Student: The target is a DUF2383 domain-containing protein from Diaphorobacter.

Its sequence is: MFPEKIAKSHLVKLHRMLEDIARASKDLEALRVAYQRIADQCEHEPHGVAGTAVASAVLGQPQASRCAEIVVAHSALKLDIDAALMRGTDGKRVCALLERLDALEDERDALDAELRSTEQSLVMRRPFVVEDPP

The starting minibinder is: PSIEEIVERIMDTSDRLEEAESDEEKTRLIMELINLLEQLQRALAASDMSPFEKADILMSSADKIKEAVDIAEQ

Tutor: All structures and binding effects here are computed predictions, so experiments might show something different.

Student: What does the binder substitution Glu73Arg do?

Tutor: It ranks lower than the starting design, which remains our reference. Glu73, on binder helix 3, rests against target Leu11 and hydrogen-bonds to target His15. A longer, positive side chain may suit that spot poorly, but the mutant cannot be placed reliably, so its contacts are unknown.

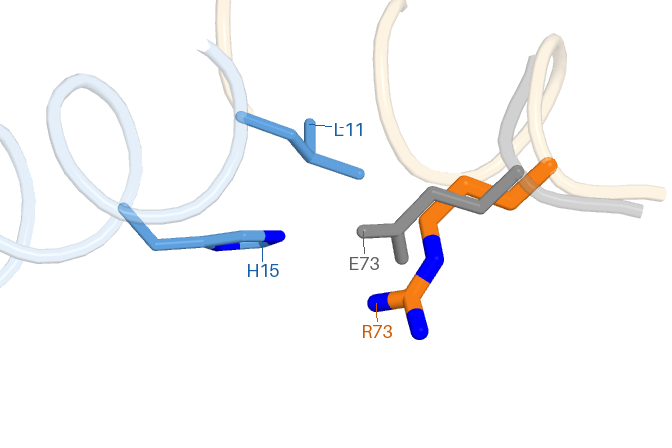
Glu73Arg is overlaid on the reference pose near target Leu11 and His15, with the old side chain gray, the new one orange and target residues blue. Only one of the repeated predictions is pictured each time, with dashes for its possible hydrogen bonds; the text counts only contacts that most of the models share.

Student: And Met59Leu, on the same helix?

Tutor: That is a predicted loss. The methionine lies against target Ile21, Ala22 and Ser25. Leucine is also hydrophobic, but shorter and branched, so shape may matter here. With no dependable pose for the mutant, that remains an inference.

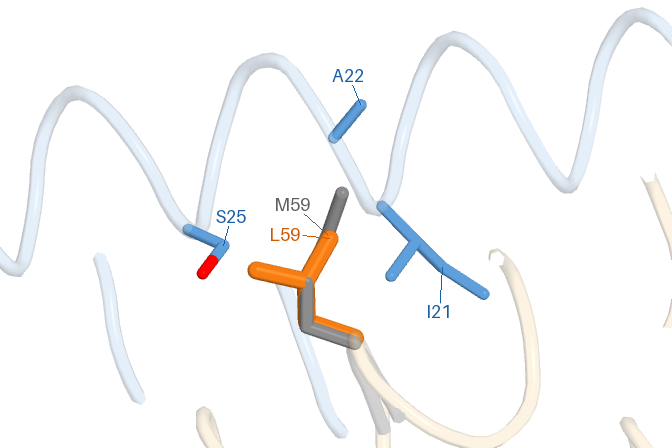
Met59Leu is superimposed on the reference pose beside target Ile21, Ala22 and Ser25.

Student: How does Ala62Glu fare?

Tutor: It ranks lower. The small alanine on helix 3 sits against target Ile21. The mutant's placement is uncertain, but glutamate would plausibly bring unwelcome bulk and charge to a hydrophobic surface.

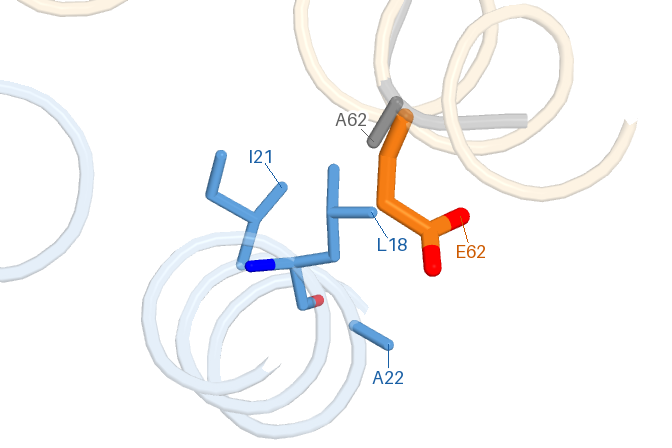
Ala62Glu is laid onto the reference pose near target Leu18, Ile21 and Ala22.

Student: What about Thr27Gly together with Ile30Val, on helix 2?

Tutor: The ranking hardly moves, and neither is kept. Thr27 contacts target Ala7, whereas glycine only grazes target Phe2 and Ala7. Valine preserves the isoleucine's packing against target His10, Leu11 and Leu14, which may explain why the pair is tolerated.

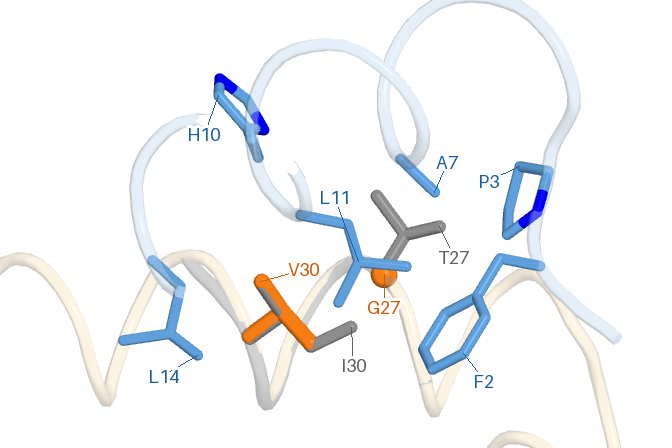
Thr27Gly and Ile30Val appear near target Ala7, His10, Leu11 and Leu14, with the old binder laid onto the new pose.

Student: What happens with Phe52Asp, on helix 3?

Tutor: It brings a predicted gain and becomes the reference. Phenylalanine lies against target Leu28 and Arg32, while the negative aspartate forms a salt bridge with that arginine. Elsewhere, binder Glu38 and Arg42 now meet target Leu79, and binder Gln41 meets target Ser75. Binder Ile34 loses its packing with target Met17, as does binder Met59 with target Ala22. The benefit may come from both the charge pairing and the new helix 2 contacts.

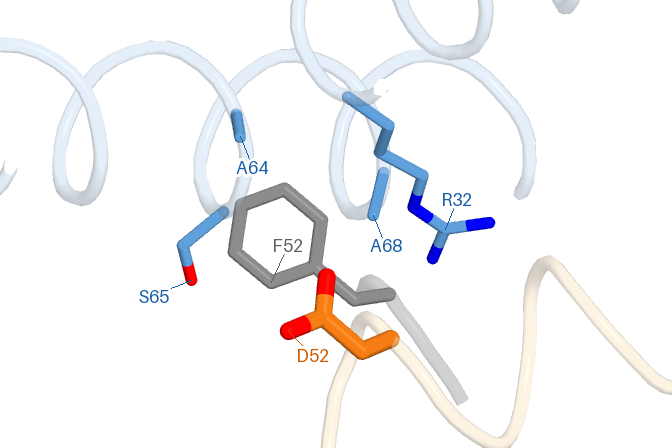
Phe52Asp appears near target Arg32, Ser65 and Ala68, with the old binder laid onto the new pose.

Student: Suppose we add Lys54Arg and Leu58Ile, both on helix 3.

Tutor: This mutant ranks lower. Lys54 contacts target Val72, but arginine meets target Val123 and Met124 in a shifted pose. Binder position 58 touches target Ile21 either way. Helix 2 loses its new packing with target Ser75 and Leu79, a plausible cost that cannot be assigned to either substitution alone.

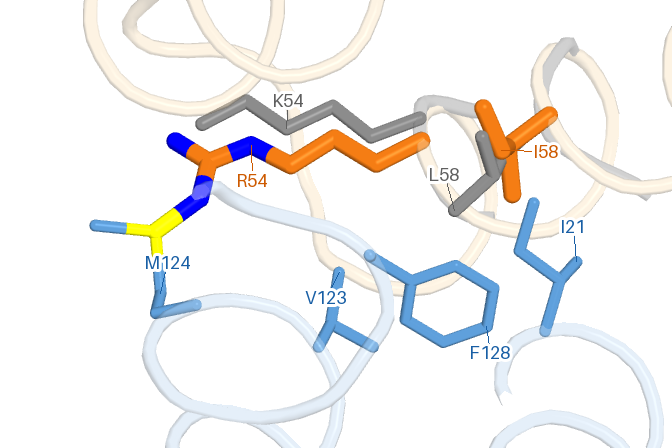
Lys54Arg and Leu58Ile appear with target Ile21, Val123 and Met124, with the old binder laid onto the new pose.

Student: How about Ala62Gly?

Tutor: There is essentially no change, so alanine stays. Glycine gives up the packing with target Ile21 and only brushes target Leu18. Binder Val69 gains contact with target Leu14, while binder Asp56 approaches the similarly charged target Glu29. These effects may roughly balance, and this position seems to accept shrinking more readily than a large, charged replacement.

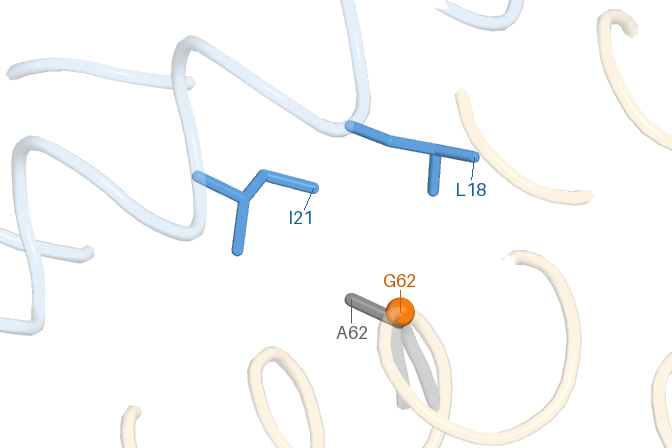
Ala62Gly is shown beside target Leu18 and Ile21.

Student: What does Lys54Tyr give?

Tutor: A large predicted loss. The flexible lysine can lay its hydrocarbon stem against target Val72, where a rigid aromatic ring may not fit. No trustworthy pose emerges for the mutant to confirm this.

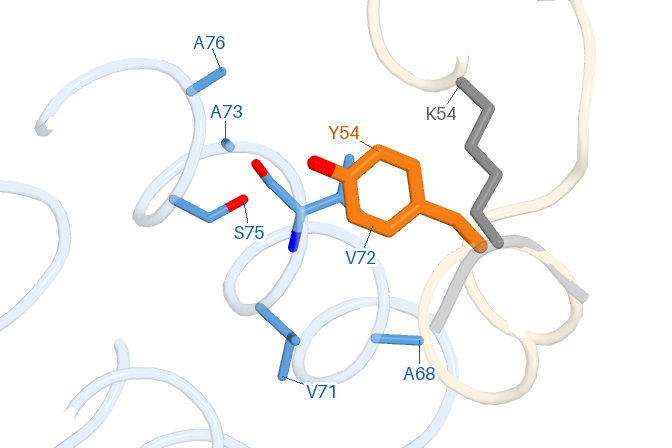
Lys54Tyr is overlaid on the reference pose near target Ala68, Val71, Val72 and Ser75.

Student: And Leu33Phe on helix 2, paired with Val69Thr on helix 3?

Tutor: They rank about level with the reference and are not carried forward. Phenylalanine settles against target Leu14, which the leucine only skims, without evident benefit to the pair. At binder position 69, valine and threonine alike make only glancing contact with target Leu11, Leu14 and His15.

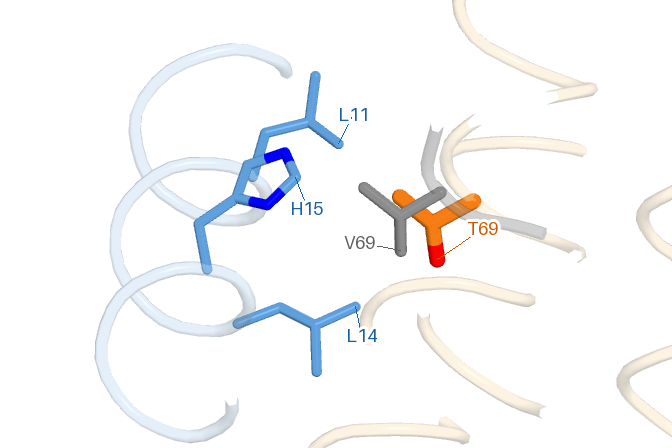
Val69Thr is shown with target Leu11, Leu14 and His15.

Student: What comes of Arg42His, on helix 2?

Tutor: The result is roughly neutral, so arginine remains. It leans on target Leu79 and forms a salt bridge with target Asp80. Histidine keeps the packing and offers that aspartate a hydrogen bond, apparently an adequate replacement.

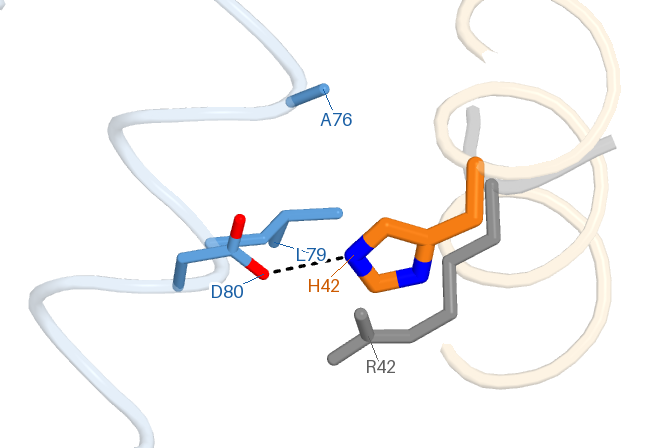
Arg42His is shown with target Ala76, Leu79 and Asp80.

Student: How do Lys26Tyr and Leu44Pro do together?

Tutor: They rank far lower. Both lie on helix 2, where Lys26 has no consistent target contact and Leu44 scarcely reaches target Val72. Those contacts explain little, and the mutant has no reliable placement. Proline lacks the backbone hydrogen needed for helical hydrogen bonding and may disrupt the helix, though the pair does not isolate its effect.

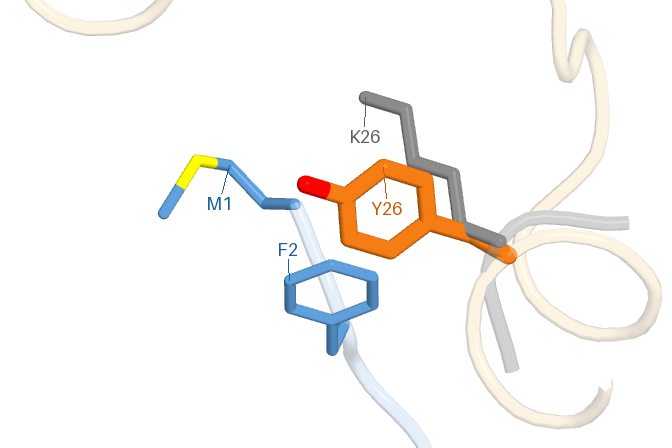
Lys26Tyr is laid onto the reference pose near target Met1 and Phe2.

Student: And Arg42Ala?

Tutor: The predicted loss is large. The mutant's pose is unresolved, but alanine's methyl group cannot bond to target Asp80 and offers little to target Leu79. Since histidine is tolerated, this position seems to need enough size for packing, a polar partner for the aspartate, or both.

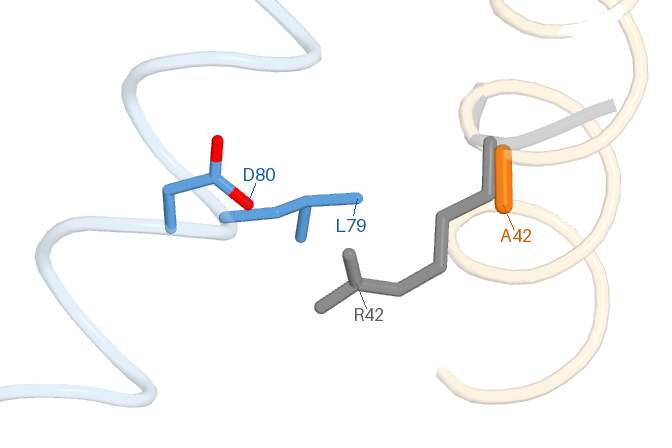
Arg42Ala is superimposed on the reference pose beside target Leu79 and Asp80.

Student: What about its neighbor, with Gln41Ile?

Tutor: That ranks far higher and becomes the reference. Glutamine contacts target Ser75 and Leu79, and isoleucine keeps both while adding target Ala76. A branched hydrocarbon probably suits this largely nonpolar patch better than an amide, which is costly to shield from water. Meanwhile, binder Leu58 takes over from Lys54 in packing against target Val72.

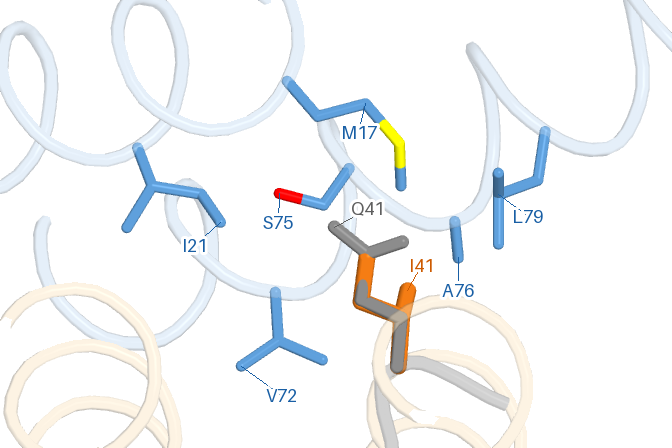
Gln41Ile is shown among target Met17, Ile21, Ser75, Ala76 and Leu79.

Student: What is the effect of Asp52Ile with Glu73Asp?

Tutor: A predicted gain, so both enter the reference. Binder position 52 trades its salt bridge with target Arg32 for nonpolar contact with target Ala68, and binder Asp56 also loses a bridge to that arginine. The shorter Asp73 only grazes target Leu11 and His15, without the hydrogen bond. However, binder Leu33 gains packing with target Leu14, and binder Ile34 with target Met17. Hydrophobic contact may outweigh the lost polar bonds, but neither substitution can take sole credit.

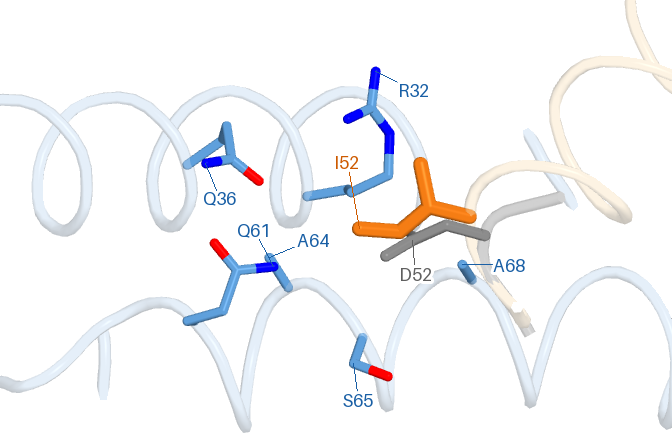
Asp52Ile is shown near target Arg32, Ser65 and Ala68.

Student: What if Ile41Gln restores the glutamine in this background?

Tutor: It ranks lower, so isoleucine stays. Glutamine hydrogen-bonds to the backbone of target Ser75 and still meets target Leu79, but loses target Ala76. Binder Leu33, Leu58 and Val69 lose packing with target Leu14, Val72 and His15, respectively, and new contacts with target Phe2 and Pro3 apparently fail to compensate. This again suggests a preference for a hydrophobic side chain here.

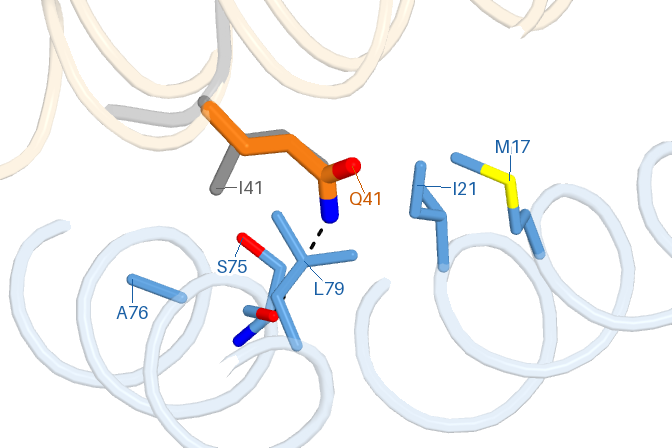
Ile41Gln is shown beside target Ser75, Ala76 and Leu79.

Student: And Leu37Gln, on helix 2?

Tutor: The prediction is a loss. Leucine nestles against target Met17 and Ile21, while glutamine retains only the methionine. Binder Leu33 and Val69 lose packing with target Leu14, as does binder Ile34 with target Met17. The polar amide probably unsettles this hydrophobic cluster, at a cost that the restored salt bridge from binder Asp56 to target Arg32 does not cover.

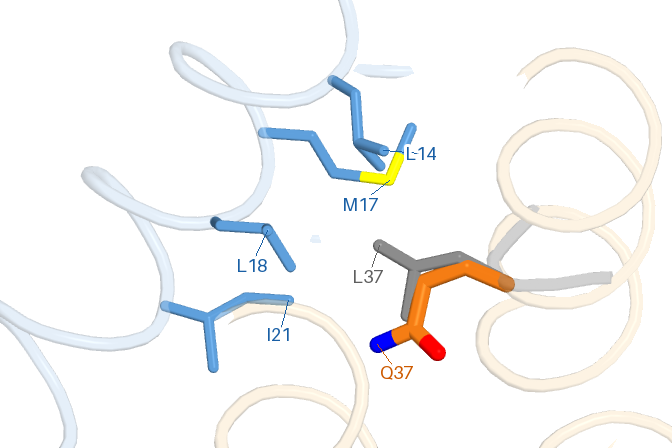
Leu37Gln is shown among target Leu14, Met17, Leu18 and Ile21.

Student: Which design ranks highest overall?

Tutor: The one carrying Gln41Ile, Phe52Ile and Glu73Asp. It ranks far above the start, and its interface is predicted with confidence.

Its sequence is: PSIEEIVERIMDTSDRLEEAESDEEKTRLIMELINLLEQLIRALAASDMSPIEKADILMSSADKIKEAVDIADQ

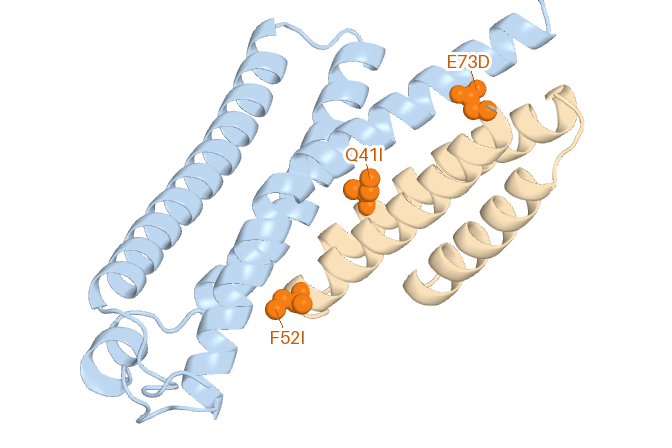
The final complex shows the target in pale blue and the binder in pale orange, with side chains that differ from the start as orange spheres.

Student: So what does this target want from a binder?

Tutor: The predictions favor a broad nonpolar face on helices 2 and 3. Binder Ile30, Leu33, Ile34, Leu37, Leu58, Ile65 and Val69 cover the surface around target Leu11, Leu14, Met17, Leu18 and Ile21. The clearest preference is for isoleucine at binder position 41, against target Ser75, Ala76 and Leu79.

Polar partners border that face. Binder Glu38 pairs with target Lys13, and binder position 42 favors arginine or histidine, which reach both target Leu79 and Asp80. Elsewhere on the binder, the predictions favor methionine at 59, a small residue at 62 and lysine at 54. Aspartate outranks phenylalanine at 52, and isoleucine there ranks higher still when accompanied by Asp73.

They disfavor glutamine at 37 or 41, alanine at 42, tyrosine at 54, leucine at 59, glutamate at 62, arginine at 73 and, probably, proline within helix 2.